# Mutating a nanobody against a DUF4404 family protein

The target was a DUF4404 family protein from an Actinomycetes bacterium.

Target sequence: MPDDLEMLLERIRALIDANAEGAGLPRREVEPTLTEGYARALELDAECLRLEHRIDRLTMEIAAGHEVPAGKLSGLLRRLHETEQRGIQLRSLLAPLRELVAKAA

Starting nanobody, numbered sequentially: QVQLVESGGGLVQAGGSLRLSCVVSGSVSSNDGAGWYRQAPGKQRELVAAIVSSGIIIYVDSVKGRFTISKDNAKKTVYLQMNSLKPEDTADYFCNLFDFITKKNDVWGQGTQVTVSS

The predicted pose of the binder on its target:
């Protein structure tokens, strides 16, 4: 869900900011959010693959001369782009978060 | 130069167990993670479980509590213990190494078939 991802991103940013302001965070305070971030990134990857497969099939239908609903291809392409951008955004924050966990004692 | 060889698949009745092994040979420059994926006929490949270098383990909901991923660094082997198998678990199972965040060193094995009869 878009709202769930934005809340996760805010939590990741808060952890990164809190560590920069203090003496560091214990691993157990960061690890659950990092785990959720990995899981969400994998979910976004899976959605991209599903969208790519649907786009490939729709493109084949169009090339074969079949009628398709107006706007369906452009809608799938928009959803794919948005999902890809969310994945990039999430991973840009997961990289520093992973380093916090690696440095935590 | 990195090669992955999966083994341990086979035919098993529902409720049974299998242990998959993935032996890594060659030099690996990345120290991030490994995953098990599966692909049923006519479906897209999907993640089953992943273990990353920090020790974090991720499972998809459909296998939580039934499957366990682990690794043995001395043997360069990644395992997937599959318990309480269901017909829905029938698929080719693939081992994968990659840096989970950067997606570098994306290496796949050839897979091992798991068939769960009802």
């Amino acid at each position: 869900m878009p709202d769930d991802l934005e809340m996760l991103l805010e939590r990741i940013r808060a952890l990164i900011d809190a560590n920069a302001e203090g003496a560091g965070l214990p691993r157990r305070e960061v690890e659950p959010t990092l785990t959720e971030g990995y899981a969400r990134a994998l979910e976004l990857d899976a959605e991209c693959l599903r969208l790519e497969h649907r786009i490939d099939r729709l493109t084949m239908e169009i090339a074969a001369g079949h009628e398709v609903p107006a706007g369906k291809l452009s809608g799938l392409l928009r959803r794919l782009h948005e999902t890809e951008q969310r994945g990039i955004q999430l991973r840009s924050l997961l990289a520093p978060l992973r380093e916090l966990v690696a440095k935590a004692a | 130069q990195v090669q992955l060889v999966e083994s341990g698949g086979g035919l098993v009745q529902a409720g049974g167990s299998l242990r998959l092994s993935c032996v890594v040979s060659g030099s690996v420059s990345s120290n991030d993670g490994a995953g098990w994926y599966r692909q049923a006929p006519g479906k897209q490949r999907e993640l089953v479980a992943a273990i990353v270098s920090s020790g974090i383990i991720i499972y998809v909901d459909s296998v939580k509590g039934r499957f366990t991923i682990s690794k043995d660094n001395a043997k360069k082997t990644v395992y997937l213990q599959m318990n309480s198998l269901k017909p829905e678990d029938t698929a080719d199972y693939f081992c994968n190494l990659f840096d989970f965040i950067t997606k570098k060193n994306d290496v796949w094995g050839q897979g091992t078939q798991v068939t769960v009869s009802s």

Every structure and outcome here came from computational prediction, not laboratory measurement.

## Mutant 1

In predicted binding, D32→Y, I56→L and I101→V were a step backward from the starting nanobody, the first baseline. These mutations touched CDR1, CDR2 and CDR3, respectively. Neither design could be placed reliably on the target, so contacts offered no explanation.

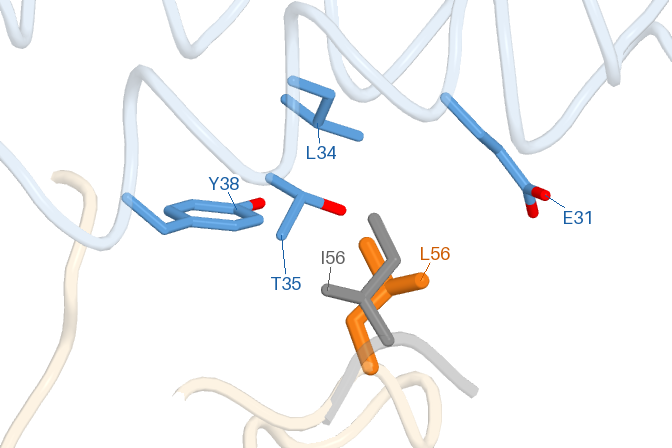
I56→L near target E31, L34, T35 and Y38, with the old side chain gray, the new one orange and target residues blue. In every panel, a dashed line is a polar contact in that particular model; some don't hold up in repeat predictions, and the text doesn't count them.

## Mutant 2

When D32→Y, I58→N and D99→L were introduced into the baseline, predicted binding weakened. Two acids were removed and a hydrophobic CDR2 residue became polar, but the binding position remained too uncertain to interpret.

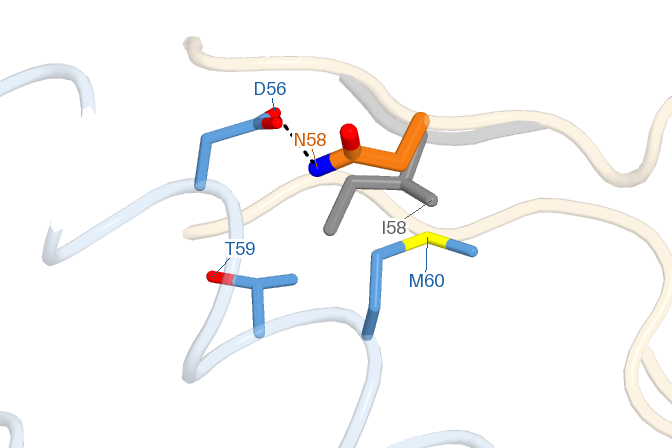
I58→N near target D56, T59 and M60, with the old binder overlaid on the new pose.

## Mutant 3

G33→D in CDR1 and F98→G in CDR3 made predicted binding much stronger. The nanobody now settled into a credible pose, although its D33 only grazed target Y38 and R98, and its G98 made no lasting contact. An acid may have suited the nearby arginine, or removing the phenyl ring may have let CDR3 rearrange. Both mutations entered the baseline.

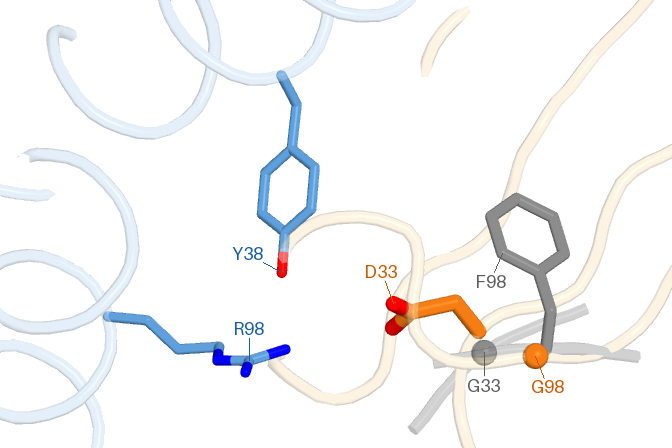
G33→D and F98→G with target Y38 and R98.

## Mutant 4

In modelled binding, S54→E, I57→P and F100→Y were an improvement over the baseline, and all were kept. In CDR2, E54 retained serine's backbone hydrogen bond to target R27, adding a salt bridge to it and contact with target V101. Position 57 stayed off the interface.

In CDR3, Y100 preserved the contact with target Y38 and the backbone hydrogen bond to R91, and also reached L42. Binder D33 now hydrogen-bonded to target Y38, while binder I56 left target L34. Better charge pairing and broader packing could both have helped.

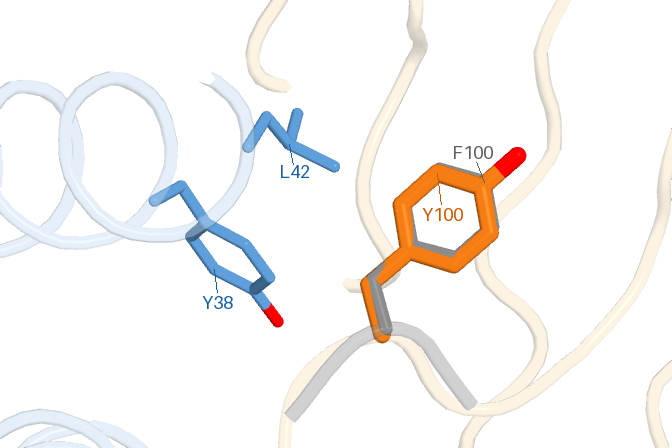
F100→Y beside target Y38 and L42.

## Mutant 5

With D33→S and S53→R, predicted binding fell sharply. Binder S33 lost aspartate's hydrogen bond and packing with target Y38. In CDR2, R53 formed a salt bridge with target E99, but set its positive charge beside target R98, which serine had only brushed. Binder E54 also lost its salt bridge to target R27. Removing an acid and adding a base probably suited this arginine-bearing patch poorly.

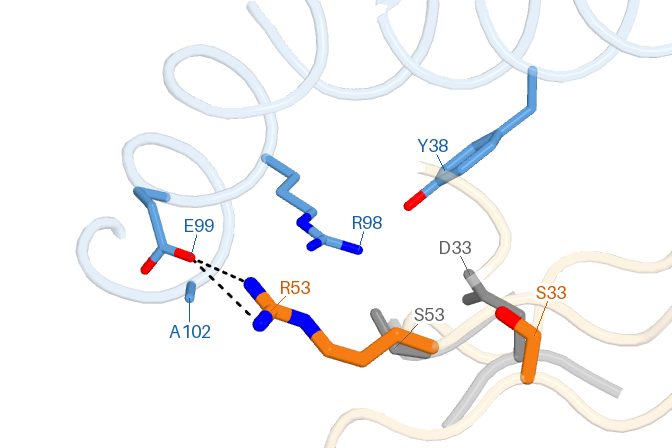
S53→R and D33→S with target Y38, R98, E99 and A102.

## Mutant 6

E54→N, D99→Y and I101→Y made computed binding much weaker, leaving no dependable pose. In the baseline, binder E54 and D99 had formed salt bridges with target R27 and R98, respectively. Binder I101 had nestled among target Y38, L94, A95 and R98. The mutant discarded both charge pairs and put a large ring where a compact side chain had fitted.

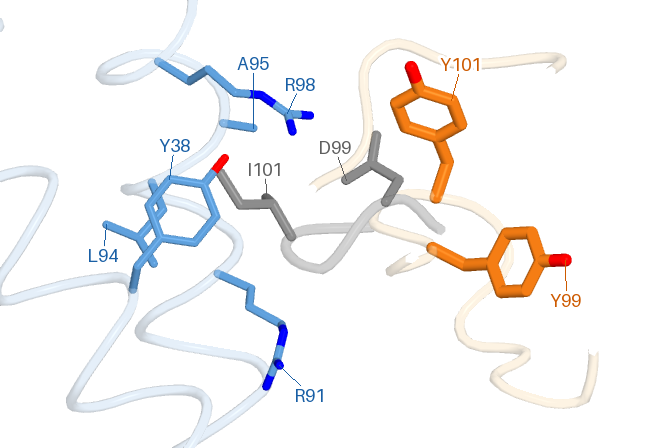
I101→Y and D99→Y overlaid on the earlier pose, with target Y38, R91, L94, A95 and R98.

## Mutant 7

For predicted binding, N31→E, I58→A and D99→L were a large step backward, and the pose became uncertain. Binder N31 had rested against target R98, and binder I58 against target Y38 and A39. Alanine offered less hydrophobic surface, and leucine could not replace binder D99's salt bridge. The new CDR1 acid evidently did not compensate.

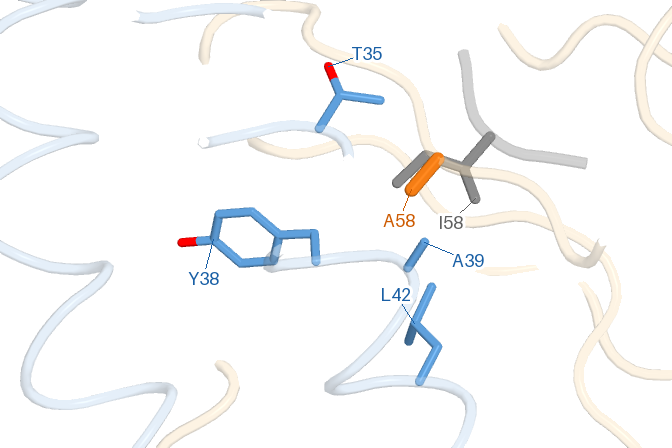
I58→A near target T35, Y38, A39 and L42.

## Mutant 8

When D33→I and I56→F were introduced, modelled binding dropped steeply and no reliable placement remained. Isoleucine could not reproduce binder D33's hydrogen bond to target Y38. Binder I56 had lain against target E31 and T35, where phenylalanine may have been too bulky. Either change could have been responsible.

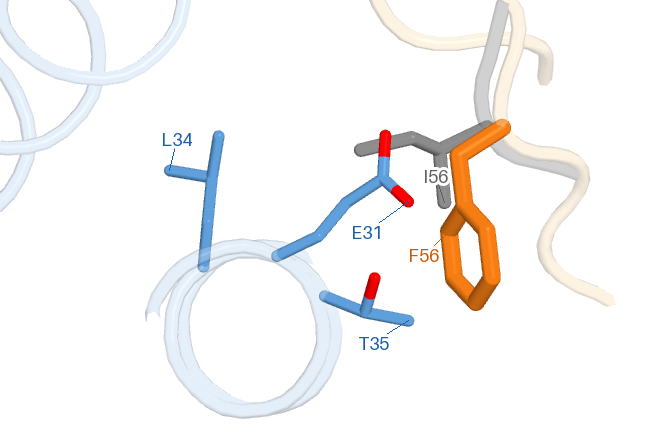
I56→F overlaid on the earlier pose, beside target E31, L34 and T35.

## Mutant 9

A50→P, V52→A and I56→L, all in CDR2, made predicted binding weaker. Binder P50 met target L42 more fully, A52 still touched target Y38, and L56 traded target T35 for L34 while keeping E31.

The clearer losses lay elsewhere. Binder D33 left target Y38, and binder E54 hydrogen-bonded to that tyrosine while losing its salt bridge to R27. Reshaping the loop apparently disturbed its polar neighbors.

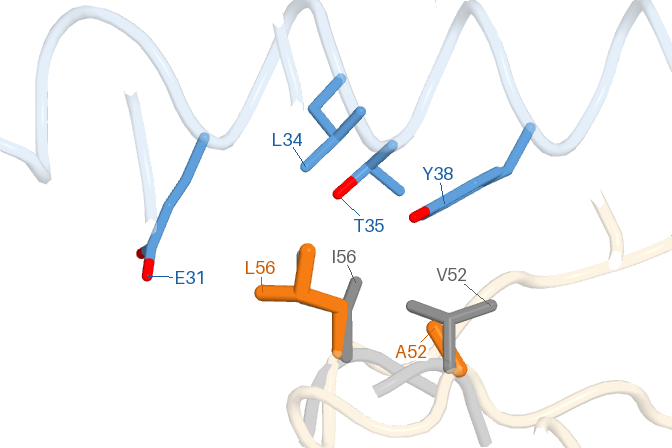
I56→L and V52→A with target E31, L34, T35 and Y38.

## Mutant 10

In computed binding, D33→Q, V52→M and T102→Y fell far behind the baseline. Binder Q33 lost aspartate's hold on target Y38, suggesting that polarity alone was insufficient there. Binder M52 touched that tyrosine as valine had, and position 102 in CDR3 still only skimmed the target. Again binder E54 gained a hydrogen bond to target Y38 and lost its salt bridge to R27.

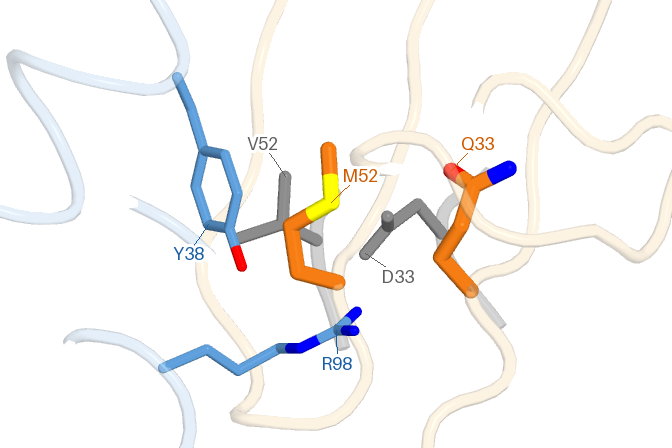
D33→Q and V52→M with target Y38 and R98.

## Mutant 11

When N31→S and E54→F were introduced, predicted binding improved, and this mutant became the baseline. Binder S31 gave up asparagine's contact with target R98. Binder F54 surrendered both the salt bridge and the backbone hydrogen bond to target R27, but its ring spread across target R27, L34, R98, V101 and A102. Binder S53 also gained a hydrogen bond to target Y38.

Arginine has a hydrocarbon stem and a flat charged end, both of which can lie against an aromatic ring. Covering this partly hydrophobic patch plausibly outweighed the lost charge pair, though F54 was not tested alone.

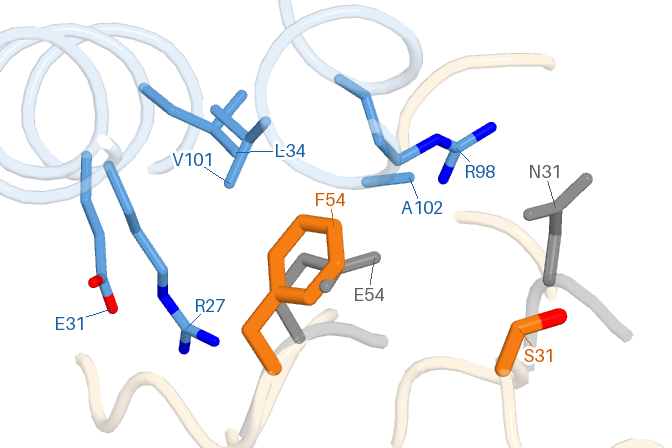
E54→F and N31→S with target R27, E31, L34, R98, V101 and A102.

## Mutant 12

F54→M and I101→L made expected binding much weaker. Binder M54 regained the backbone hydrogen bond to target R27, but of the ring's packing partners it kept only V101 and A102. Binder L101 lost target A95. Binder D33 also parted from target Y38 and from R98, its salt-bridge partner in this baseline. Both replacements were hydrophobic, so shape probably mattered too.

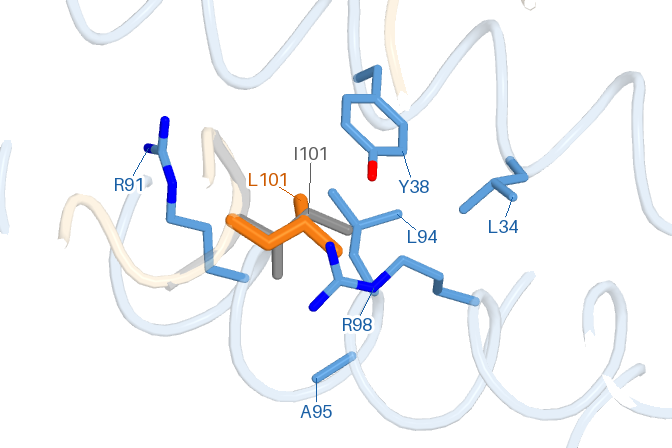
I101→L among target L34, Y38, R91, L94, A95 and R98.

## Mutant 13

In predicted binding, Y100→W and I101→V were a major setback. Binder W100 kept target L42 and the backbone hydrogen bond to R91, but lost target Y38, perhaps because its larger ring fitted differently. Binder V101 retained all of isoleucine's partners, so any cost of its smaller size was not apparent from the contacts.

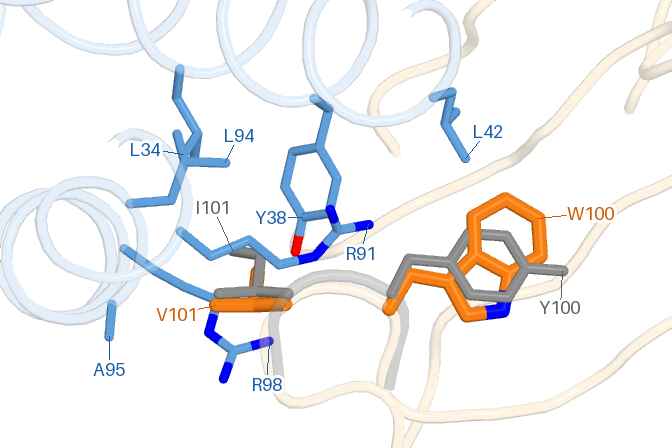
I101→V and Y100→W with target L34, Y38, L42, R91, L94, A95 and R98.

## Mutant 14

With D33→Y, I58→G and K103→R, modelled binding weakened greatly. The pose shifted, and binder Y33 no longer engaged the target, although binder D32 took over the bonds to target Y38 and R98. Binder G58 lost isoleucine's packing against target Y38, A39 and L42, only grazing the last.

In CDR3, R103 behaved like lysine, pairing with target D45 near the like-charged R91. The other two mutations were therefore likelier causes.

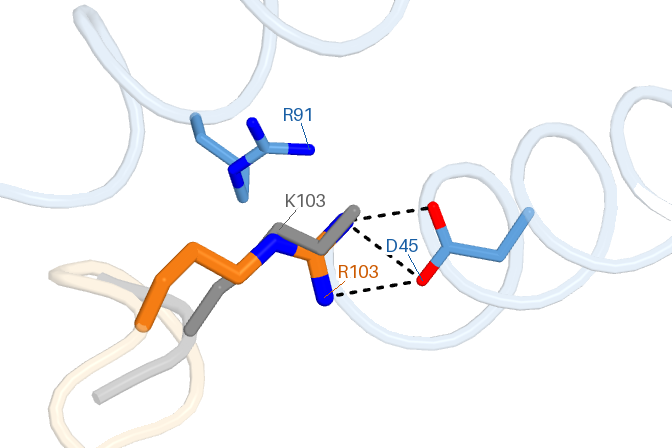
K103→R beside target D45 and R91.

## Mutant 15

F54→S and Y100→F made predicted binding weaker. Binder S54 made no persistent contact, vacating the patch the ring had covered, and neighboring S53 lost its hold on target Y38. Binder F100 kept all of tyrosine's interactions, which pointed to position 54 as the more probable cause.

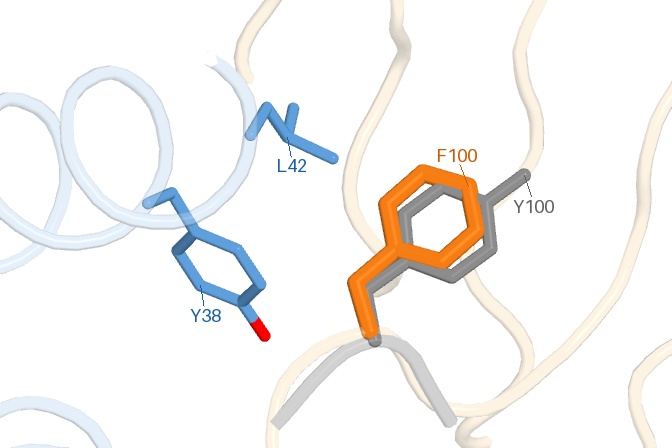
Y100→F beside target Y38 and L42.

## Mutant 16

In computed binding, S53→R and Y100→W were far worse than the baseline. Binder R53 lost serine's hydrogen bond to target Y38 and again brought positive charge close to target R98. Binder W100 again lost target Y38. A new backbone hydrogen bond from binder F54 to target R27 apparently could not make up the difference.

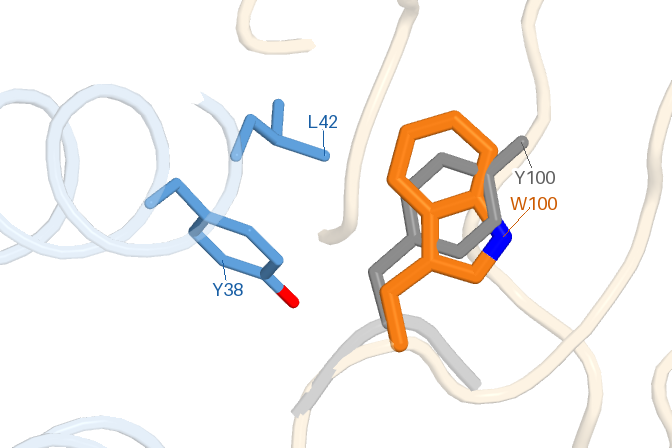
Y100→W beside target Y38 and L42.

## Mutant 17

When A50→L and Y100→F were introduced, predicted binding declined sharply. Binder position 50 exchanged a glancing contact with target L42 for one with Y38. Binder F100 kept tyrosine's partners and added packing against target A41 and R91. However, binder D33 lost both target Y38 and R98. As with proline earlier, replacing A50 may have disturbed D33 indirectly.

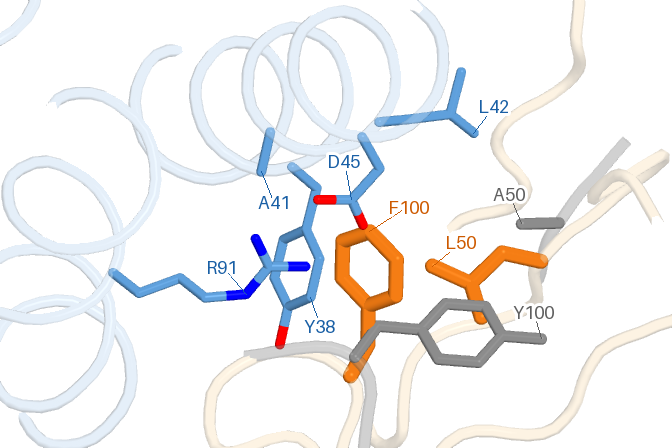
Y100→F and A50→L with target Y38, A41, L42, D45 and R91.

## Mutant 18

D33→F, V52→M and S53→Q made modelled binding much weaker. Binder F33 touched target L42 instead of bonding to Y38 and R98. Binder M52 stayed against target Y38, but Q53 lost serine's contacts. Binder D32 again stood in for D33, yet binder Y100 and I101 both lost their backbone hydrogen bonds to target R91. The disruption seemed to have spread into CDR3.

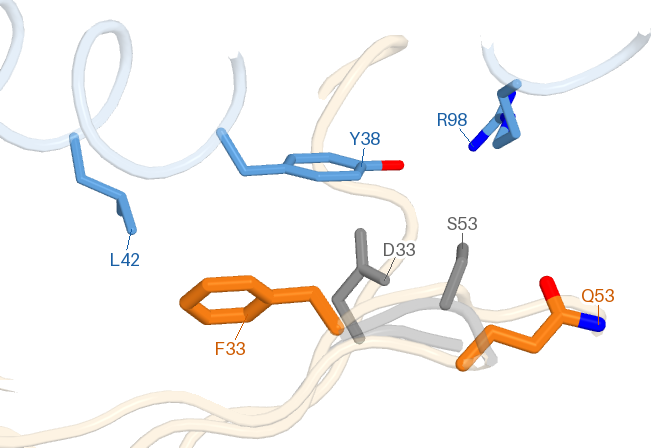
D33→F and S53→Q with target Y38, L42 and R98.

## Mutant 19

For predicted binding, V52→Y and I101→Y were a large step backward, leaving no trustworthy pose. Binder V52 and I101 had both sat against target Y38, and two added rings may have overcrowded that space.

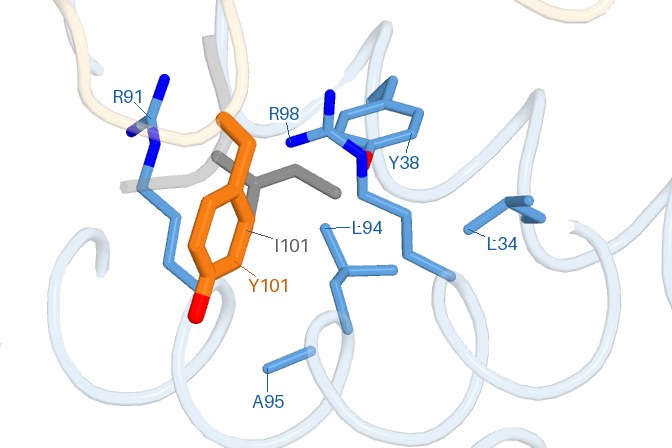
I101→Y near target L34, Y38, R91, L94, A95 and R98.

## What the target wanted from a binder

Mutant 11 was the best design overall, with a confidently modelled interface and far better predicted binding than the start. It carried N31→S, G33→D, S54→F, I57→P, F98→G and F100→Y.

Final nanobody: QVQLVESGGGLVQAGGSLRLSCVVSGSVSSSDDAGWYRQAPGKQRELVAAIVSFGIPIYVDSVKGRFTISKDNAKKTVYLQMNSLKPEDTADYFCNLGDYITKKNDVWGQGTQVTVSS

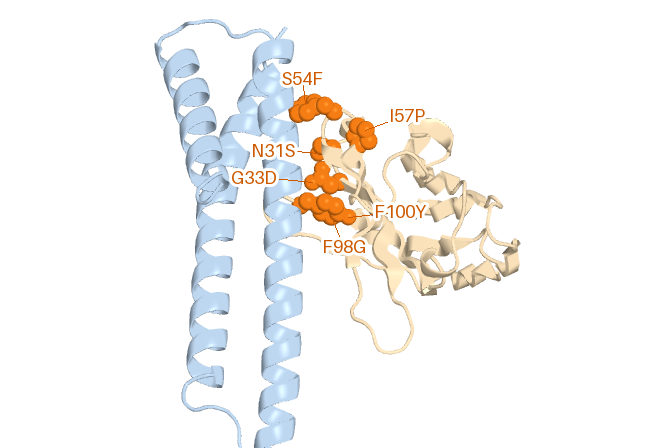
The whole final complex, with the target pale blue, the binder pale orange and side chains that differ from the start as orange spheres.

The predictions favored surrounding target Y38 on this helical surface. Binder D33 and S53 supplied short hydrogen-bonding side chains, V52, I58 and I101 supplied branched hydrophobic ones, and Y100 supplied a ring that also reached target L42. At binder position 54, phenylalanine was favored for the patch around target L34, V101 and A102.

The favored charges were acids at binder positions 33 and 99, facing target R98, and a base at 103, facing target D45. CDR3 backbone hydrogen bonds to target R91 completed the core. Around it, binder I56 met target E31 and T35, framework L47 met target L42, and framework Q44 met target L49 and R50.

The predictions argued against replacing binder D33, D99 or A50, shrinking I58, or introducing arginine at 53, tryptophan at 100 or tyrosine at 101. Because every mutant combined mutations, these preferences were inferences from recurring patterns.